User: One target tyrosine sits on a helix among nonpolar and charged neighbours, so it could offer a binder both a ring to pack on and a polar group to bond with. The target is a response regulator from Flavobacterium, and the binder is a nanobody. Here are both chains, numbered sequentially.
Target sequence: MDSRTIYYLDIDNEDLYFFKHVIEALGHRISIYKDGYKMMQDLKQSETKPDILFLGTHMPILNGKELIVILKNSENLKAIPIVIVSGALPKKLLRHYQDAGVKHIMKKTKGTDYKAAFKEVLEMKFVL
Starting binder sequence: EVQLVESGGGLVQAGGSLRLSCVASGIGASLEFMAWYRQPPGNERDWVATIWGDGPYYADSVKGRFTVSRDNAKNTLYLQMNSLEPEDTATYYCWDGKNQIWGQGTLVTVSS

Computed backbone of the complex, before any changes:
């Protein structure tokens, strides 16, 4: 029922726009980013922080590993839940995200019911 | 328009220290969102440290050994590198996140 505010940073334009349409169809607000600097500026300047932040992997600048370190060590931003969105995730990288305190990973695999997957994650925000 | 020039690289023995500098110049130059990256020989560019907001912030591999700082009066970003290890051998690059500009890099070689 309540509208959530979501940020999503990824390099893949098709995924960004596809997930934007899915999340908006669920009745939520989403800002999509290809540029980590622009996302970080919005995080710094906005009076209303996002309820949840989705991060793709393998960005060349401000990738998921460095962004997690920055966000988790920022007093104003560390409480924002982070979800990693990935198609394939090597075990070494998965362990790194888990060690950094990331609790949820959403897979981008063929056949995934993304409407159900996003609905589940967005309802979990109070537990995270 | 904005230009970044790194300096201070060189050959150093393991356990040693170096201080790198990155001088920012040109209209629009500022130090509000700056980072150090490094590229080991034959590998991809890897994040080292960032100054932004209430940071600095560091990669796990350098935390406790490296310190990033800035001098706004000189438009200069610094990277103090202590307890250097052979794995720190790389070309070090300064990056301006606001203007999305790279420096040309300075080579650091750590010998065992």
């Amino acid at each position: 029922m309540d509208s959530r505010t979501i940020y999503y940073l990824d390099i893949d334009n098709e995924d960004l726009y596809f997930f934007k349409h899915v999340i908006e169809a669920l009745g939520h607000r989403i800002s999509i980013y290809k540029d980590g600097y622009k996302m970080m500026q919005d995080l710094k300047q906005s009076e209303t922080k996002p309820d949840i932040l989705f991060l793709g992997t393998h960005m060349p600048i401000l990738n998921g590993k460095e962004l997690i370190v920055i966000l988790k060590n920022s007093e104003n931003l560390k409480a924002i839940p982070i979800v990693i969105v990935s198609g394939a995730l090597p075990k070494k990288l998965l362990r790194h995200y888990q060690d950094a305190g990331v609790k949820h990973i959403m897979k981008k695999t063929k056949g995934t019911d993304y409407k159900a997957a996003f609905k589940e994650v967005l309802e979990m925000k109070f537990v995270l | 328009e904005v230009q970044l020039v790194e300096s201070g690289g060189g050959l150093v023995q393991a356990g040693g220290s170096l201080r790198l500098s990155c001088v920012a110049s040109g209209i629009g130059a500022s130090l509000e969102f700056m980072a150090w990256y490094r590229q080991p020989p034959g590998n991809e560019r890897d994040w080292v440290a960032t100054i932004w907001g209430d940071g600095p912030y560091y990669a796990d591999s350098v935390k406790g050994r490296f310190t990033v700082s800035r001098d706004n009066a000189k438009n200069t970003l610094y990277l103090q590198m202590n307890s250097l290890e052979p794995e720190d051998t790389a070309t070090y690059y300064c990056w301006d996140g606001k203007n999305q500009i790279w420096g040309q890099g300075t080579l650091v070689t750590v010998s065992s």

Model: That tyrosine is the target's Tyr37; the binder has its own Tyr37, so the two need keeping apart. In the starting model, the binder's Phe33 and Lys98 pack on the target's Tyr37, Trp52 and Tyr57 cover the patch around Ile70, and Trp95 and Trp102 reach Ile61. All structures here, and every verdict on binding, come from a structure prediction model's confidence in the interface; nothing has been measured at the bench.

User: Take a first mutant with two substitutions, Phe33→Pro in CDR1 and Asp54→Leu in CDR2. Phe33 packs on the target's Tyr37 and Leu62, while Asp54 only grazes Glu75. Should the pair go into the affinity-maturation round?

Model: No; it is predicted to undermine binding badly, so the start remains the running best. The model no longer places the binder dependably, leaving no new contacts to read. Proline's small, rigid side chain probably replaces phenylalanine's ring poorly, but the pair doesn't separate the two effects.

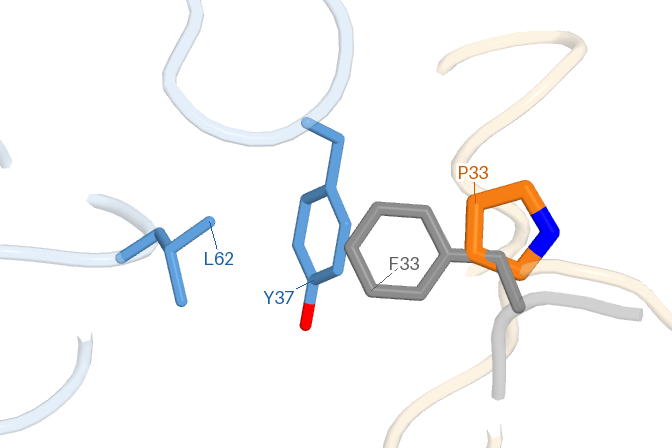
Phe33→Pro at the target's Tyr37 and Leu62, with the old side chain in gray, the new one in orange and the target's residues in blue. Only one of the repeated predictions is pictured each time, with dashes for its possible hydrogen bonds; some don't hold up in repeat predictions, and the text doesn't count them.

User: Next is Gln100→Lys in CDR3, alone. Gln100 hydrogen-bonds to the target's Asp35. Does this variant represent an improvement in binding?

Model: Yes, a predicted improvement, and it becomes the running best. Lys100 forms a salt bridge with Asp35. Opposite charges now meet where a neutral side chain was, which likely accounts for the gain.

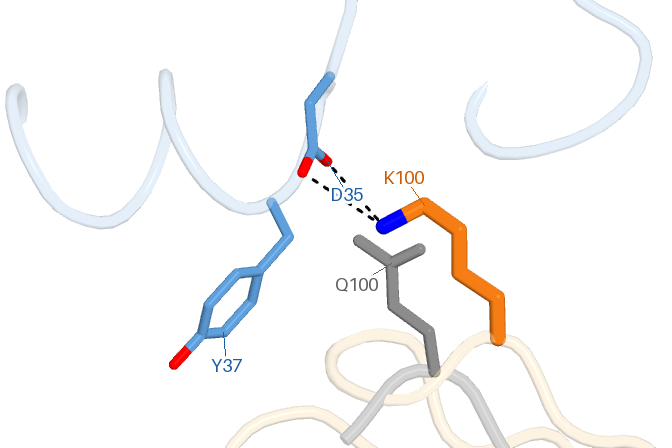
Gln100→Lys near the target's Asp35 and Tyr37.

User: On that background, say we engineer Glu32→Asp in CDR1 and Pro56→Thr in CDR2. Glu32 hydrogen-bonds to and packs on the target's Tyr37; Pro56 has no steady contact. Gain, loss, or no real change?

Model: No real change is predicted, and the running best stays. Asp32 keeps the hydrogen bond to Tyr37 and adds a salt bridge with Lys44, while Thr56 still touches nothing steadily. The binder's Tyr37 stops packing on Glu66, which may offset the new charge pairing.

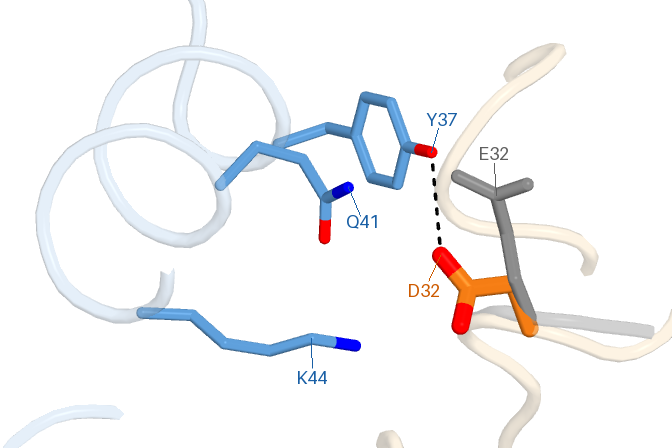
Glu32→Asp near the target's Tyr37, Gln41 and Lys44.

User: Now Phe33→Leu together with Pro56→Thr. In the running best, Phe33 packs on the target's Tyr37, Met40 and Leu62, and Pro56 still lacks a steady partner. If both were made, would binding suffer?

Model: No, the prediction is that binding would improve, and this mutant becomes the running best. Leu33 keeps Tyr37 and Met40 but gives up Leu62, and the binder's Tyr57 now hydrogen-bonds to Ser74 instead of packing on it. A flexible nonpolar side chain evidently can serve at 33, though the contacts don't show why it would do better, and the pair leaves the credit shared.

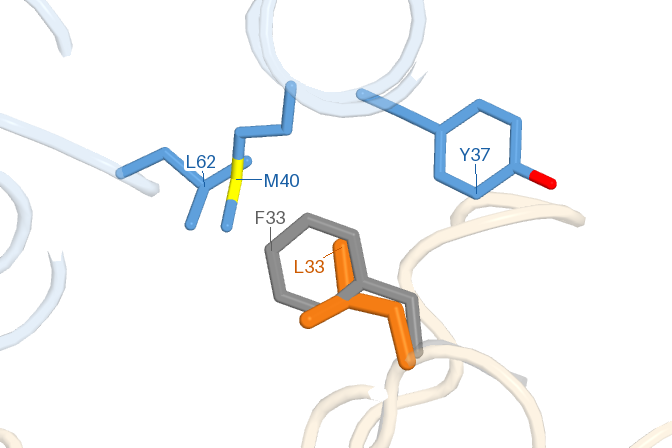
Phe33→Leu beside the target's Tyr37, Met40 and Leu62.

User: Explain how Glu32→Thr with Gly97→Val, in CDR1 and CDR3, changes binding. Glu32 makes only marginal contact with the target's Tyr37 and Gln41 in this model, and Gly97 only brushes Tyr37.

Model: It is expected to erode binding, so the running best stands. Thr32 loses steady contact, and although Val97 packs on Tyr37, the binder's Trp95 lets go of Leu62. The new packing perhaps doesn't repay those losses; which substitution costs more is unresolved.

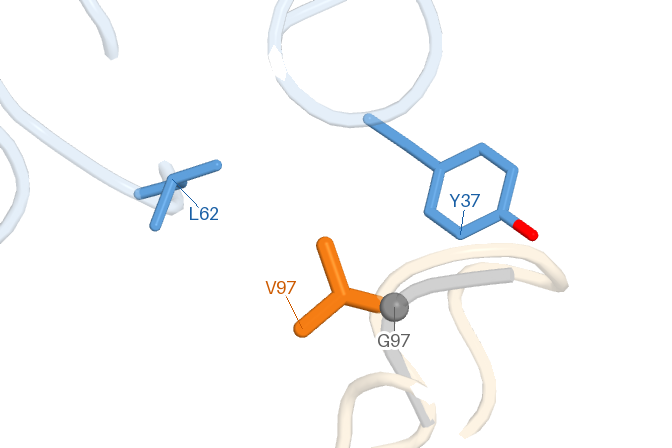
Gly97→Val near the target's Tyr37 and Leu62.

User: Staying in CDR3, consider Trp95→Val and Lys98→Phe. Trp95 packs on the target's Ile61 and Leu62, and Lys98 on Tyr37. Should this mutant go forward?

Model: No; it seems to undermine binding severely, by prediction, and the running best is unchanged. Phe98 packs on Tyr37 and Gln41, but Val95 has no steady contact. Valine is much smaller than tryptophan, so the lost hydrophobic cover is a likely cause, though the two substitutions are not separated.

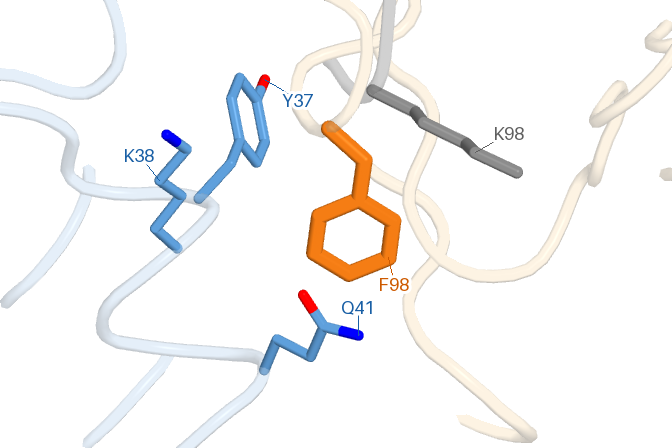
Lys98→Phe near the target's Tyr37, Lys38 and Gln41.

User: In CDR2, try Trp52→Tyr with Tyr58→Val. Trp52 packs on the target's Met40, Lys44, Ile70 and Leu77; Tyr58 lightly touches Val69. Does this represent an improvement?

Model: No, a large predicted regression, and the running best holds. Yet Tyr52 retains all four packing partners and its side chain hydrogen-bonds to the backbone of Met40 and Lys44. Val58 still only grazes Val69, while Leu33 loses Met40 and Tyr57 trades its Ser74 hydrogen bond for packing. These contacts don't really explain so big a drop.

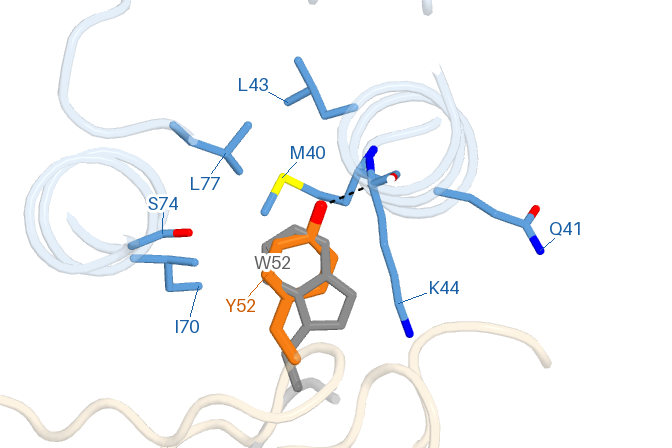
Trp52→Tyr among the target's Met40, Gln41, Leu43, Lys44, Ile70, Ser74 and Leu77.

User: Say we engineer Tyr57→Leu alone, also in CDR2. Tyr57 packs on the target's Ile70 and Asn73 and hydrogen-bonds to Ser74. Gain, loss, or no real change?

Model: Loss, and a large one in the prediction; the running best stays. No reliable placement comes out, so Leu57 has no trustworthy contacts to report. Leucine is nonpolar but has neither the ring nor the hydroxyl, so it can't supply tyrosine's mixture of packing and hydrogen bonding.

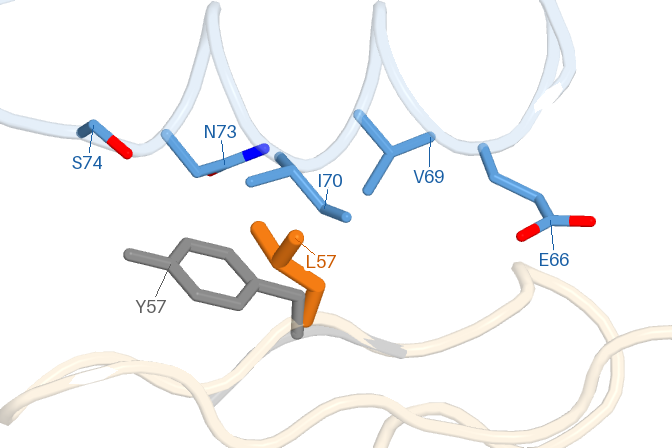
Tyr57→Leu, laid onto the earlier design's pose, near the target's Glu66, Val69, Ile70, Asn73 and Ser74.

User: If Thr50→Val were made by itself in CDR2, would binding suffer? Thr50 packs on the target's Ile70.

Model: Yes, binding is predicted to suffer, and the running best remains. Val50 still packs on Ile70, but the binder's Tyr37 loses its packing on Glu66. Valine lacks threonine's hydroxyl, which may matter, but the contacts give only a thin explanation.

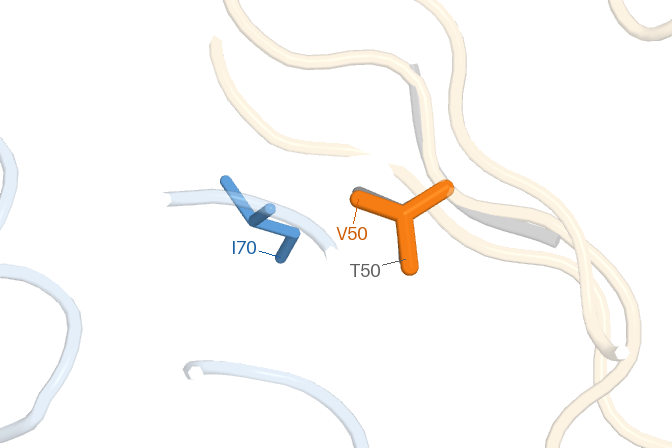
Thr50→Val at the target's Ile70.

User: Explain what Leu33→Val in CDR1 and Gly53→Ile in CDR2 do together. Leu33 packs on the target's Tyr37 and Met40; Gly53 barely meets Lys44.

Model: Together they are predicted to erode binding heavily, so neither is carried forward. Val33 keeps Tyr37 but not Met40, and Ile53 has no steady contact. Asp54 gains a salt bridge with Lys44, yet Thr50 and Trp52 both come off Ile70. The shorter side chain at 33 and the bulk at 53 could each contribute.

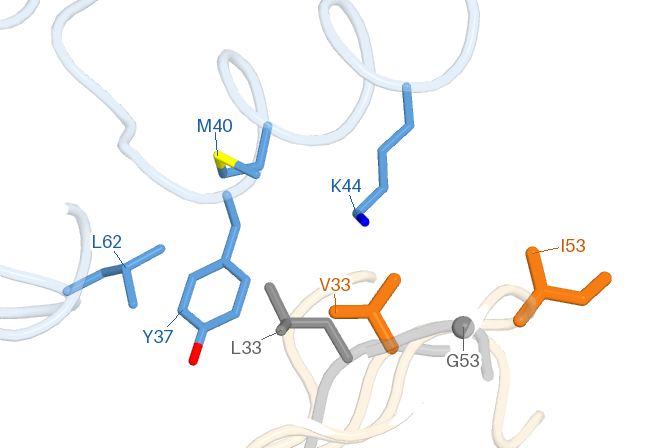
Leu33→Val and Gly53→Ile near the target's Tyr37, Met40, Lys44 and Leu62.

User: Back to Trp52, this time Trp52→Glu alone. The tryptophan still packs on the target's Met40, Lys44, Ile70 and Leu77. Should it go into the next round?

Model: No; the prediction is a severe loss, and the running best stays put. The model finds no dependable placement. A charged side chain is a poor substitute for a large aromatic one against Met40, Ile70 and Leu77, and the nearby Lys44 evidently doesn't compensate.

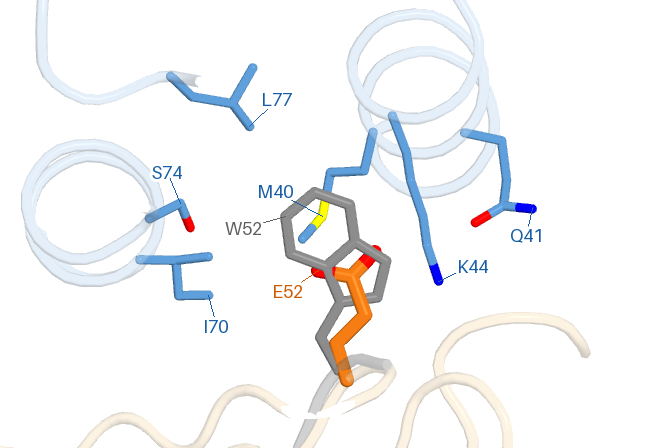
Trp52→Glu, laid onto the earlier design's pose, near the target's Met40, Gln41, Lys44, Ile70, Ser74 and Leu77.

User: Does Tyr57→Glu with Tyr58→Phe improve on the running best? Tyr57 packs on the target's Ile70 and Asn73 and hydrogen-bonds to Ser74, while Tyr58 just touches Val69.

Model: No, a steep regression is predicted, and the running best is kept. Again the binder has no trustworthy position. Putting a charge beside Ile70 in place of an aromatic ring is a plausible cause, although Phe58 can't be excluded.

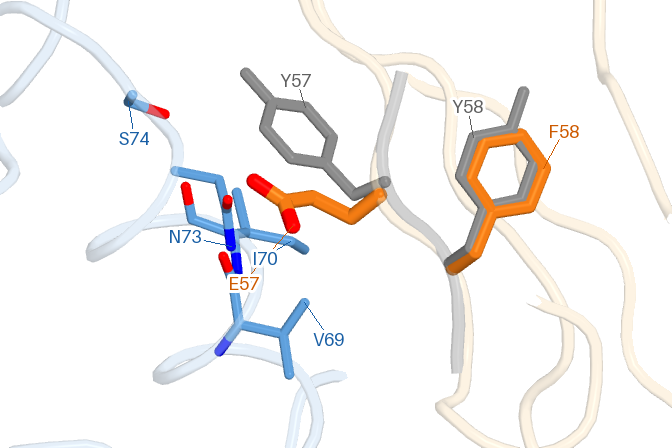
Tyr57→Glu and Tyr58→Phe, laid onto the earlier design's pose, near the target's Val69, Ile70, Asn73 and Ser74.

User: Say we engineer Leu33→Met in CDR1 and Gly97→Ala in CDR3. Leu33 packs on the target's Tyr37 and Met40, and Gly97 only skims Tyr37. Gain, loss, or no real change?

Model: Gain, by prediction, and this becomes the running best. Met33 packs on Tyr37, Met40 and Leu62, Ala97 packs on Tyr37, and Trp52 adds a hydrogen bond to Gln41. Methionine's long, flexible nonpolar chain probably suits this patch, but Ala97 may share the credit.

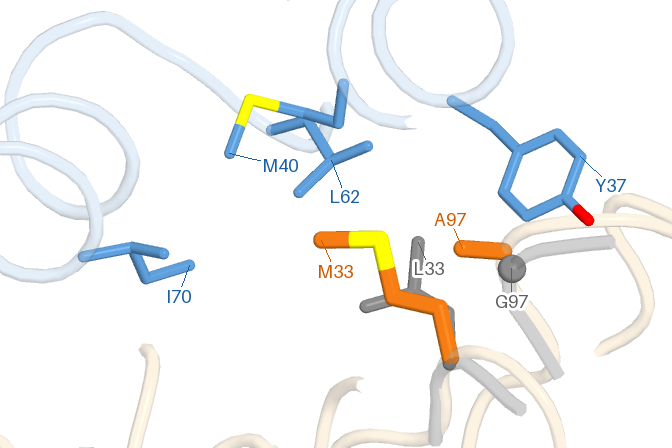
Leu33→Met and Gly97→Ala near the target's Tyr37, Met40, Leu62 and Ile70.

User: If Tyr57→Gln and Ala97→Leu were added, would binding suffer? Tyr57 has its usual contacts with the target's Ile70, Asn73 and Ser74, and Ala97 packs on Tyr37.

Model: Yes, it would suffer greatly in the model's view, so the running best stands. No dependable pose emerges. Glutamine is polar but lacks the aromatic ring, a likely weakness at 57; the larger Leu97 could also be to blame.

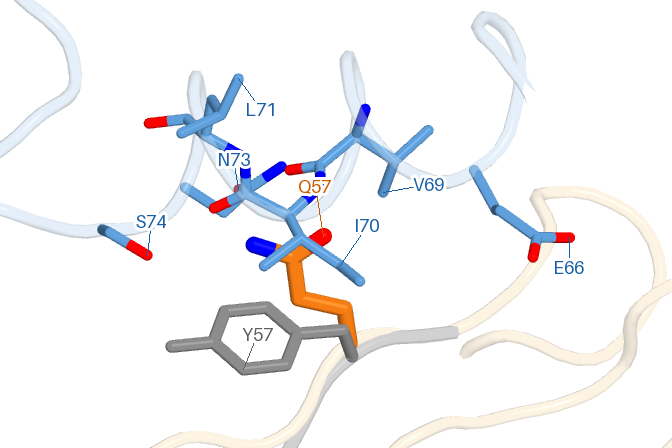
Tyr57→Gln, laid onto the earlier design's pose, near the target's Glu66, Val69, Ile70, Leu71, Asn73 and Ser74.

User: Explain briefly how Glu32→Ile with Tyr58→Val changes binding. Glu32 hydrogen-bonds to the target's Tyr37, and Tyr58 grazes Val69.

Model: It is predicted to leave binding about as it is, so the running best doesn't change. Ile32 packs on Tyr37 in place of the hydrogen bond, and Val58 still only grazes Val69. Nonpolar contact seems able to stand in for the polar one.

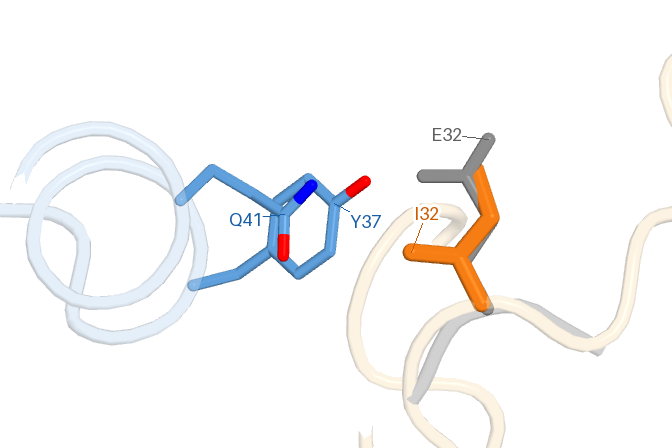
Glu32→Ile near the target's Tyr37 and Gln41.

User: And Glu32→Gly alone, removing the side chain that hydrogen-bonds to the target's Tyr37? Should that go forward?

Model: No; it seems to weaken binding, again by prediction, and the running best is retained. Gly32 has no steady contact with the target. With no side chain to reach Tyr37, the loss makes sense.

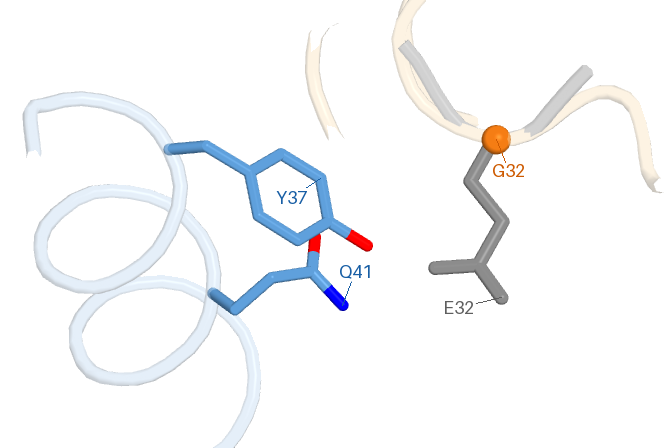
Glu32→Gly near the target's Tyr37 and Gln41.

User: Which design finishes ahead, and what does this target want from a binder?

Model: The best design is the mutant carrying Phe33→Met, Pro56→Thr, Gly97→Ala and Gln100→Lys. It is predicted to be far better than the start, with moderate confidence in its interface.
Final binder sequence: EVQLVESGGGLVQAGGSLRLSCVASGIGASLEMMAWYRQPPGNERDWVATIWGDGTYYADSVKGRFTVSRDNAKNTLYLQMNSLEPEDTATYYCWDAKNKIWGQGTLVTVSS

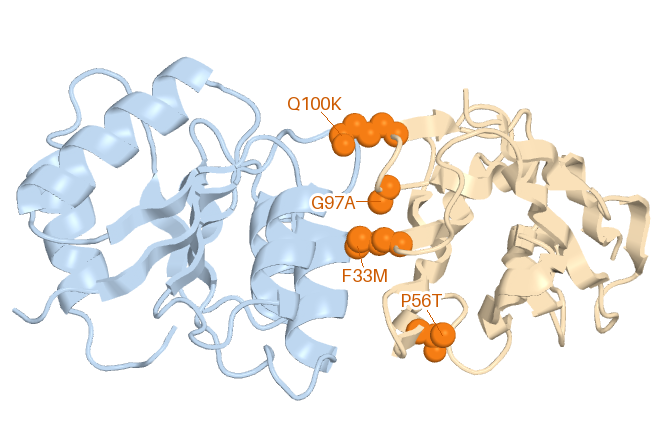
The whole final complex, with the target in pale blue, the binder in pale orange and the side chains that differ from the start as orange spheres.

User: So what should a designer take from it?

Model: The predictions favor a large aromatic patch in CDR2. Keep Trp52 against Met40, Lys44, Ile70 and Leu77, and Tyr57 against Ile70, Asn73 and Ser74; every replacement tried at either position fares far worse, some of them in pairs. Keep Thr50 too, since even valine costs something.

Around the target's Tyr37, position 33 favors a flexible nonpolar side chain such as leucine or methionine, with proline and valine doing badly in their pairs. Position 32 needs a side chain that reaches Tyr37: aspartate and isoleucine hold steady in pairs, while glycine loses. At 97, alanine belongs to a winning pair, and the bulkier valine and leucine to losing ones, so small looks safer.

In CDR3, lysine at 100 is the clearest gain, pairing its charge with Asp35. Trp95 is worth keeping over Ile61, though its only test also changed Lys98. Above all, avoid placing a charge where Trp52 or Tyr57 covers the nonpolar patch.